The target is a DUF1540 domain-containing protein from Clostridium: MALGLMNVEKQNVQVSLANNNMTGLMCSVTSCAFNKENKCCNNSICVGGKLASQSSNTYCSSFQEAKFLVSLNENGKNSVYIECEAENCIHNKDGECSAENIIISSENINEYNDTMCGSFEVSIIK

The starting design is a 65-residue minibinder: NIEIEILEAEIRLLVRISQTLLAMIYNQRKQGGDPEVIESLKSQNKSAFDMNHYKVAILKALEAQ

Here is the predicted structure of the unmutated complex.
Amino acid sequence: MALGLMNVEKQNVQVSLANNNMTGLMCSVTSCAFNKENKCCNNSICVGGKLASQSSNTYCSSFQEAKFLVSLNENGKNSVYIECEAENCIHNKDGECSAENIIISSENINEYNDTMCGSFEVSIIK
Amino acid sequence: NIEIEILEAEIRLLVRISQTLLAMIYNQRKQGGDPEVIESLKSQNKSAFDMNHYKVAILKALEAQ
């Protein structure tokens, strides 16, 4: 019964290339509390914009202003898990981002919800 | 200002709640979890996000005085 604490989840070496649901993330939103050198300190984020038809209709709903920094000893991650509400994006597969890499950016550093997914590509399937 | 301090603490708590909810969604999907559970977690995360945004707006209005 005491096996769970040292267990299977702590190091996913085989997941680095083979069956990774994680997406590489470059984030230029330096006003976010979780931004460290253009990487995100979160293991998971959510991208909003259910009816988005272009990048500017999306946003990172995990964004938080730096003054609410609650992370200690957290490093920026090379990849993150992404829940995505933008159903019109070609990378959205059943609410998850399937892109290998994405960019999250902001046009205005003063507003916490001015972020966007710069890798959004609208699906034009008819 | 005690009102601002309370709001800041509530916002920090909502951040932790959202981080936890997203981790739970990830674990559910990895295990092939029940779609109804996943949708419930997503709904809770959206509620936490909405409340966080609302409280940040109130805090900014108070700080502008």

The binder lays two helices across the site. At one end, several of its side chains gather around the target's Phe68. The middle covers a target strand carrying Ser44, Ile45 and Cys46, and the other end meets the target's Tyr81 and acidic Glu83, Asp94 and Glu96. All structures and outcomes here are computed predictions, with no assay behind them.

Each mutant is compared with the parent sequence, meaning the best design so far, and only an improvement is carried forward. Residues belong to the binder unless marked as the target's.

We begin with Asn52Thr on helix 2, where asparagine hydrogen-bonds to target Gln64. In summary, the prediction is a neutral change. Threonine only grazes Gln64, so that hydrogen bond seems dispensable.

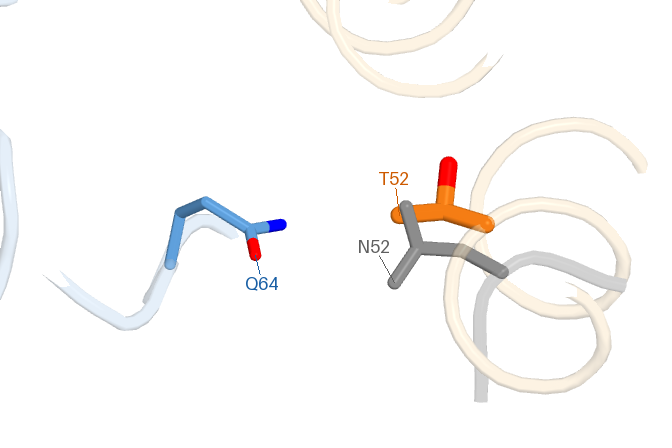
Asn52Thr beside target Gln64, with the old side chain in gray, the new one in orange and the target's residues in blue. Throughout, dashed lines are the polar contacts of just the one model drawn; the text follows the consensus of the predictions, so the two can differ.

Glu63Pro replaces a glutamate that forms a salt bridge with target Lys67. This variant is predicted to bind about as well. Proline finds no lasting partner, and Ile11 loses touch with target Phe68. Proline usually disrupts helices, but so near the chain's end there is probably little to disrupt.

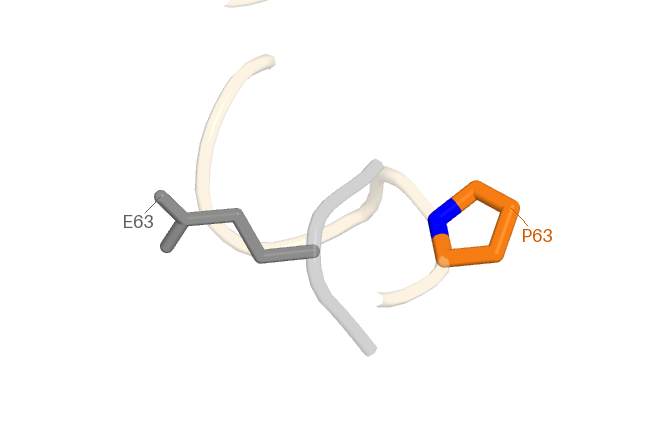
Glu63Pro, with the old binder laid onto the new pose and no target residue near enough to draw.

Next the binder is altered by Ile11Phe, at a helix 1 position resting against target Phe68. Its predicted grip is greatly loosened. The ring lies against target Gln64 and Leu69 instead, which suggests that it cannot fit where isoleucine sits.

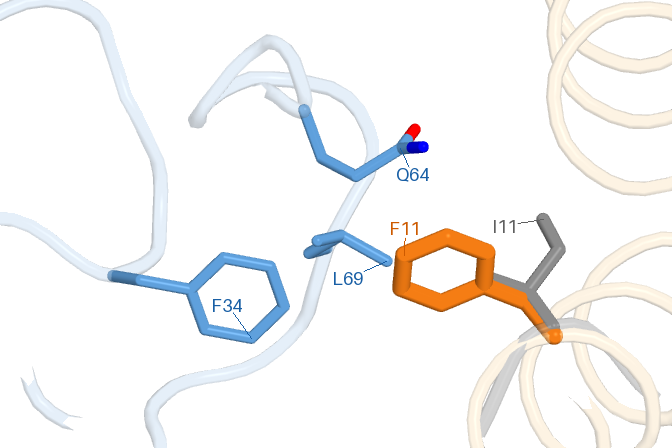
Ile11Phe among target Phe34, Gln64 and Leu69, with the old binder laid onto the new pose.

Ile11Glu+Leu22Tyr changes the same isoleucine along with a leucine that covers target Ser44, Ile45 and Glu83. The computed verdict is a large setback. The binder shifts, with Glu11 hydrogen-bonding to the target backbone at Lys67 and Phe68, and Tyr22 to target Ser44 and Ser62. Burying polar groups may cost more than these bonds repay, though neither swap can be blamed alone.

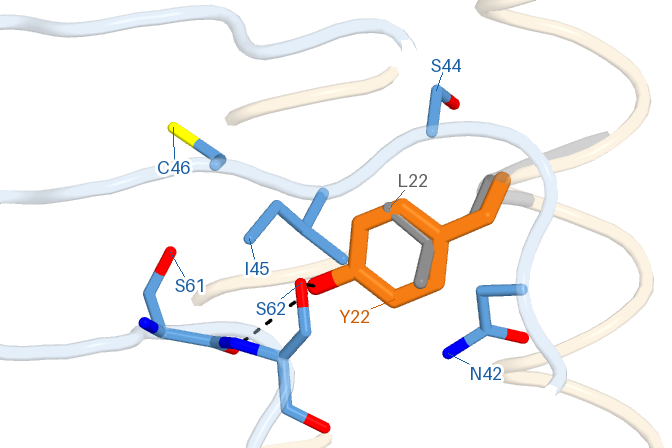
Leu22Tyr near target Asn42, Ser44, Ile45 and Ser62, with the old binder laid onto the new pose.

Leu22Tyr+Tyr26Trp pairs that leucine swap with a larger ring one turn along, where tyrosine leans on target Tyr81. The mutant is expected to bind far worse. It cannot be placed reliably on the target, so there are no new contacts to interpret. Crowding by two enlarged neighbors is one possibility.

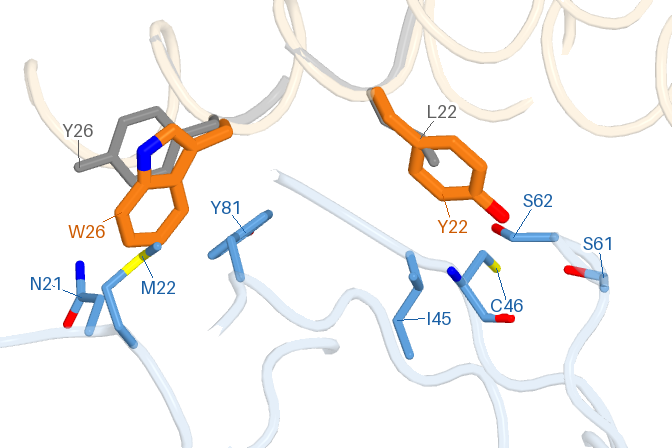
Leu22Tyr+Tyr26Trp laid onto the parent's pose, near target Met22, Ile45, Ser62 and Tyr81.

Lys30Arg+Lys42Arg alters a lysine on each helix, the first without a steady partner and the second just brushing target Glu83. The modelled grip is thereby tightened. Arg30 forms a salt bridge with target Glu96, while Arg42 forms one with target Glu83 and hydrogen-bonds to the backbone of target Gly95. Arginine's broad, charged tip probably engages this acidic patch more readily than lysine's amine. The swaps share the credit, and both enter the parent sequence.

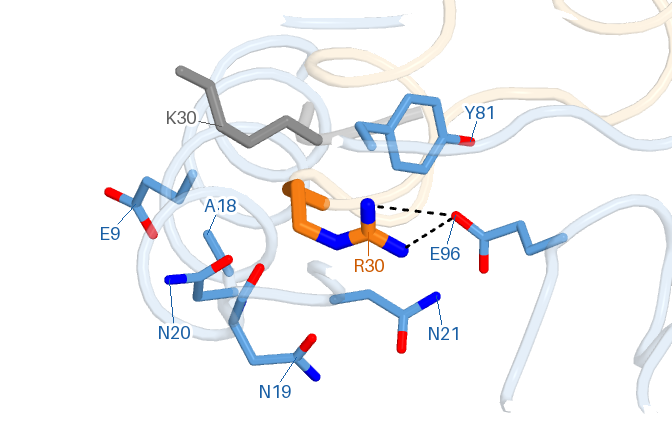
Lys30Arg with target Asn19, Asn20, Tyr81 and Glu96.

Arg42Lys+Lys46Phe reverts the arginine that holds target Glu83 and Gly95, and replaces a lysine lying loosely by target Tyr59 and Glu85. The prediction amounts to a setback. Lys42 keeps both polar contacts and Phe46 spreads over target Cys46, Val47, Gly48, Ser61 and Glu85, but Arg29 loses a salt bridge to target Asp94. These contacts do not settle which swap is responsible. Note that more contact need not mean a better design.

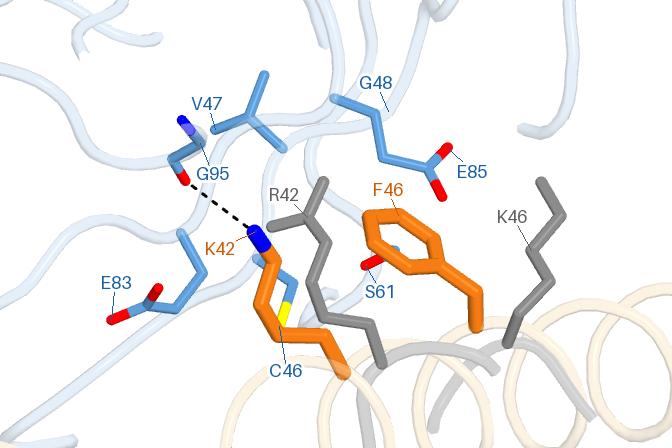
Arg42Lys+Lys46Phe with target Cys46, Ser61, Glu83, Glu85 and Gly95.

Phe49Leu removes a helix 2 ring that sits against target Tyr59, Ser61 and Tyr112. The variant is predicted to bind better. Leucine settles onto target Cys46 and Ser61, and His53 gains a hydrogen bond to the backbone of that serine. Farther off, Tyr26 reaches target Met22 and Arg42 the backbone of target Asp94, while Arg29 releases target Tyr81 and Glu83. The smaller side chain may let the helices seat more snugly. Leu49 joins the parent sequence.

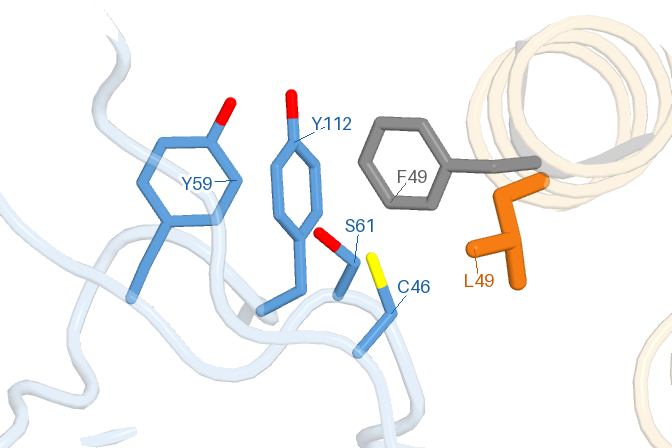
Phe49Leu among target Cys46, Tyr59, Ser61 and Tyr112.

The binder is now altered by Lys46Arg, where lysine hardly reaches target Glu85. Its computed grip stays about as it was. Arginine makes a salt bridge with Glu85 and a hydrogen bond to target Ser61, gains perhaps offset by the cost of shedding water and fixing a flexible side chain.

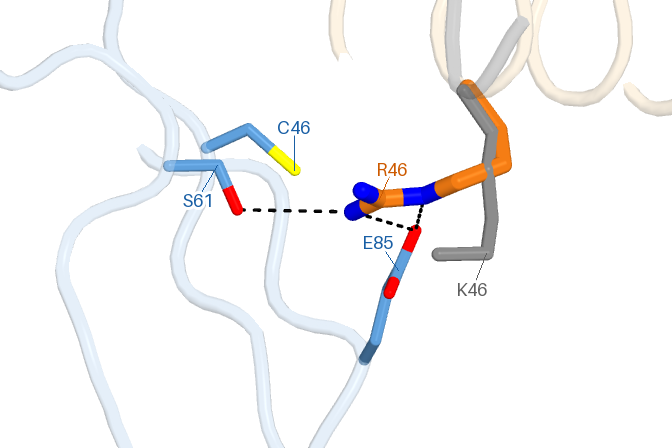
Lys46Arg with target Cys46, Ser61 and Glu85.

In Arg12Gln+Gln19Glu, the old arginine skims target Phe68, Leu69 and Val70, while the old glutamine touches target Asn42 and hydrogen-bonds to the backbone of target Ser44. In sum, the predicted change is neutral. Both new residues make only glancing contact, and Arg29 regains target Tyr81 and Glu83. Adjustments of this kind may cover the loss.

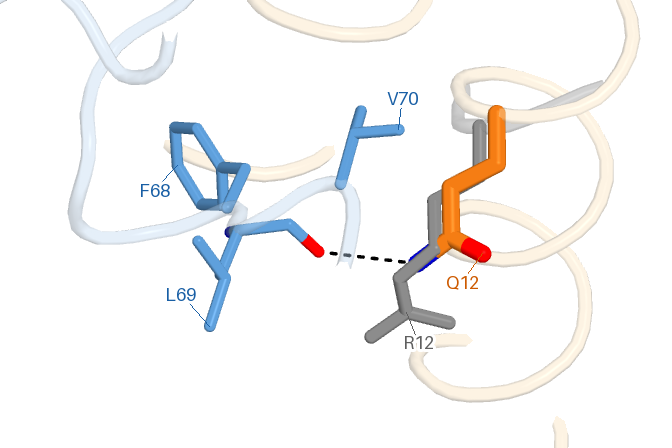
Arg12Gln beside target Phe68, Leu69 and Val70.

Arg29Glu reverses the charge of a residue that pairs with target Glu96 and hydrogen-bonds to the backbone of target Asp94. This mutant is expected to bind worse. The new carboxylate lies close to target Glu83 and Glu96, so repulsion has probably replaced attraction.

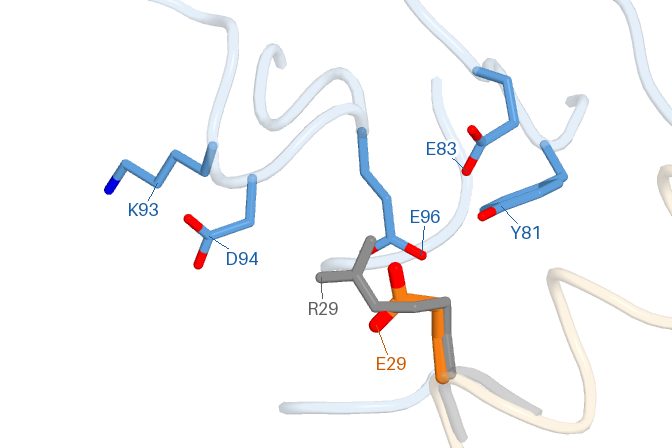
Arg29Glu with target Tyr81, Glu83, Asp94 and Glu96.

Leu22Ser shrinks the side chain lying over target Ser44, Ile45 and Glu83. The binder's modelled hold is loosened. Serine scarcely reaches target Ser44 and Tyr81, and Gln19 trades its bond to the target backbone for one to target Asn42. The likely cost is lost nonpolar packing at the center of the interface.

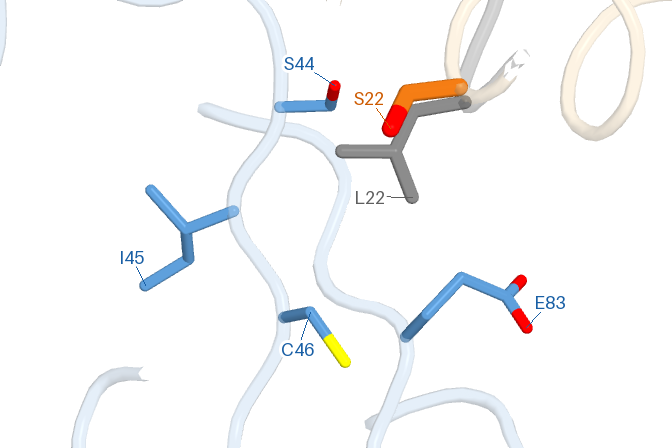
Leu22Ser over target Ser44, Ile45, Cys46 and Glu83.

Lys60Thr replaces a lysine that forms a salt bridge with target Glu65 and hydrogen-bonds to the backbone of target Asn110. The computed result is a neutral change. Threonine keeps no steady contact. As at position 63, a salt bridge near the edge seems to add little, perhaps because water competes for both charges.

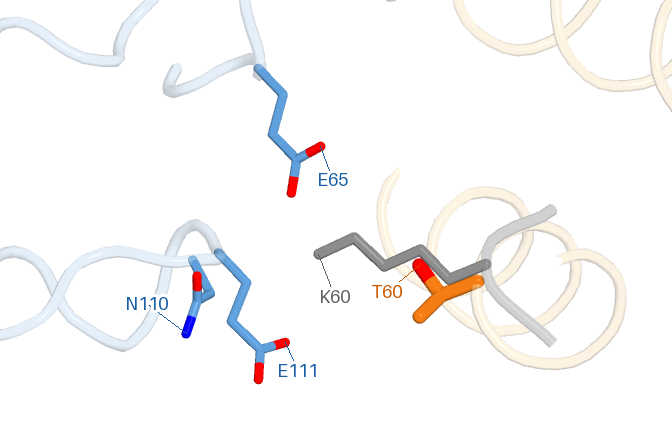
Lys60Thr near target Glu65, Asn110 and Glu111.

Glu8Lys reverses a charge early in helix 1, at the fringe of target Phe68. The variant is predicted to bind about as well. Lysine makes equally faint contact with the ring, suggesting that charge matters little here.

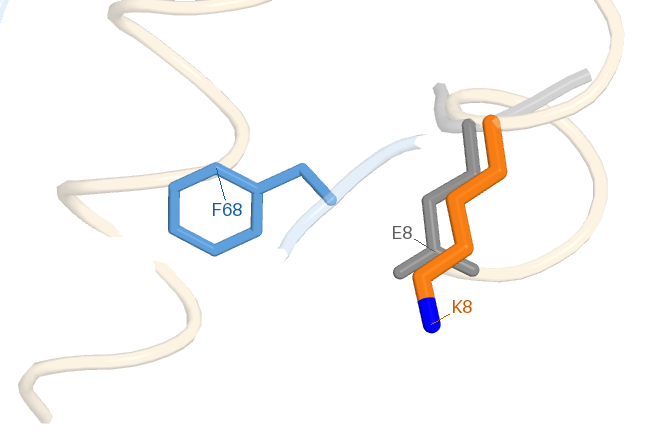
Glu8Lys beside target Phe68.

Leu22Phe+Leu59Val alters the central leucine over target Ser44, Ile45 and Glu83, and a helix 2 leucine against target Phe68. The expected grip remains much the same. Phe22 keeps those partners and adds target Cys46, while Val59 still meets Phe68. Position 22 can apparently house a ring, so the earlier tyrosine mutants may have suffered from the hydroxyl or from their accompanying swaps.

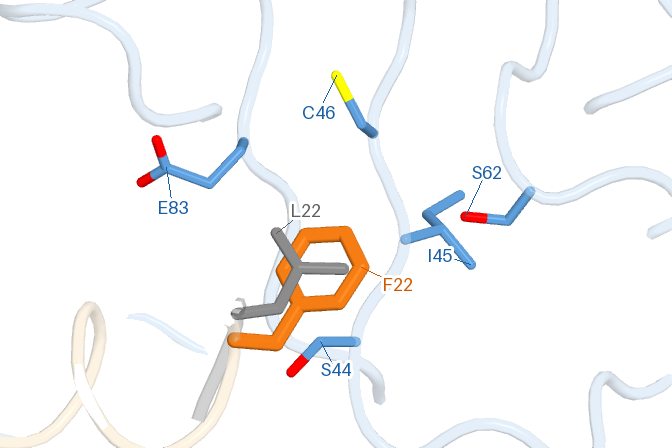
Leu22Phe with target Ser44, Ile45, Cys46, Ser62 and Glu83.

Glu8Tyr puts a ring where glutamate only brushes target Phe68. The predicted effect is neutral. Tyrosine does rest against Phe68, but this contact may be too peripheral to matter.

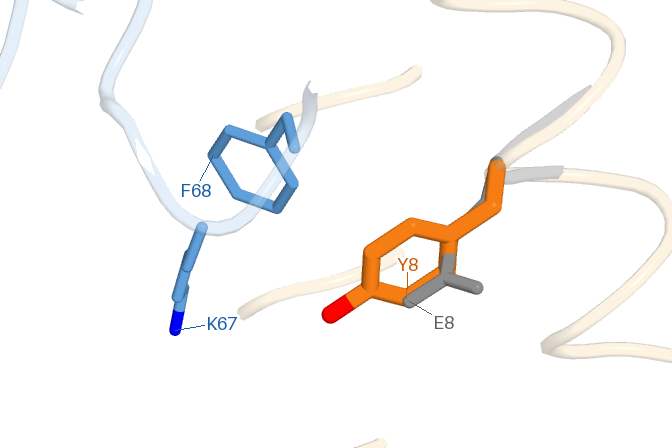
Glu8Tyr beside target Lys67 and Phe68.

Ile25Leu+Leu59Phe exchanges residues lying against target Glu83 and Phe68, respectively. As modelled, the mutant binds about as well. Each new side chain keeps the same partner, so both positions seem to allow some variation in hydrophobic shape.

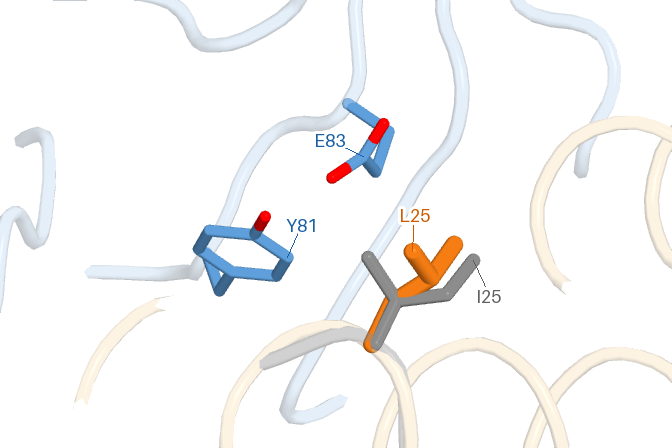
Ile25Leu with target Tyr81 and Glu83.

The binder is altered by Ile25Lys, placing a positive charge where isoleucine touches target Glu83. Its predicted grip is loosened severely. No dependable bound arrangement emerges, so contacts cannot explain the result. Since leucine is tolerated, the position probably needs nonpolar packing, even with an acidic neighbor.

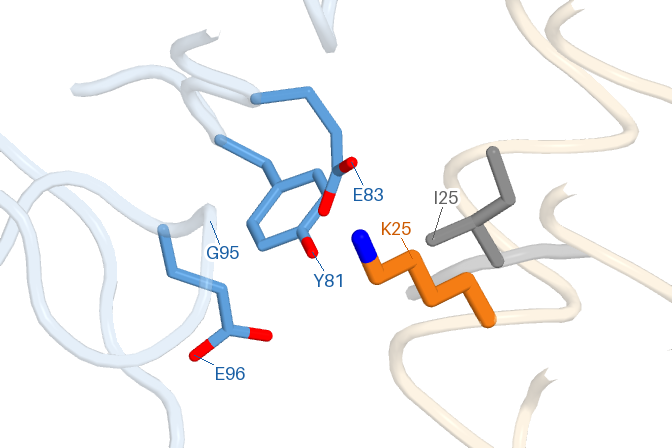
Ile25Lys laid onto the parent's pose, near target Tyr81, Glu83, Gly95 and Glu96.

Arg29Tyr replaces the arginine that engages target Asp94 and Glu96 with an uncharged ring. The computed verdict is a setback. Tyrosine hydrogen-bonds to Asp94 and touches target Leu17 and Glu96, but cannot form the salt bridge. Together with Arg29Glu, this suggests that the positive charge itself matters.

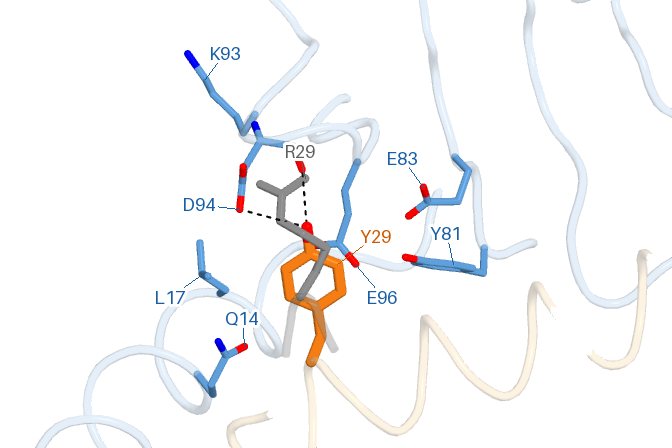
Arg29Tyr among target Leu17, Tyr81, Glu83, Asp94 and Glu96.

The best design carries Lys30Arg+Lys42Arg+Phe49Leu and is predicted to bind far better than the start, with a confidently modelled interface: NIEIEILEAEIRLLVRISQTLLAMIYNQRRQGGDPEVIESLRSQNKSALDMNHYKVAILKALEAQ

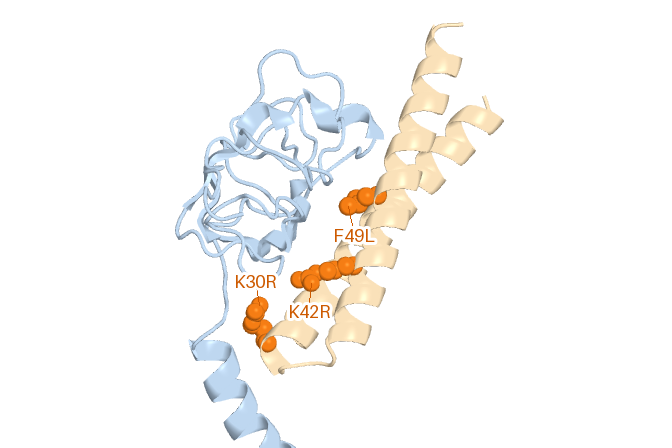
The final complex, with the target in pale blue, the binder in pale orange and the side chains that differ from the start as orange spheres.

What does this target want from a binder? At its acidic patch of Glu83, Asp94 and Glu96, the predictions favor arginine at binder positions 29, 30 and 42, the latter two supported only as a pair. Across the middle they favor nonpolar side chains: leucine or perhaps phenylalanine at 22, isoleucine or leucine at 25, and leucine over phenylalanine at 49. Around target Phe68 they favor keeping Ile11, alongside Val56 and a hydrophobic residue at 59, whose size can vary.

Positions 8, 52, 60 and 63 tolerate the swaps tried, as do 12 and 19 together. The predictions argue against phenylalanine at 11, serine at 22, lysine at 25 and loss of the positive charge at 29. Glutamate at 11, tyrosine at 22, tryptophan at 26 and phenylalanine at 46 also call for caution, although each is seen only alongside another swap.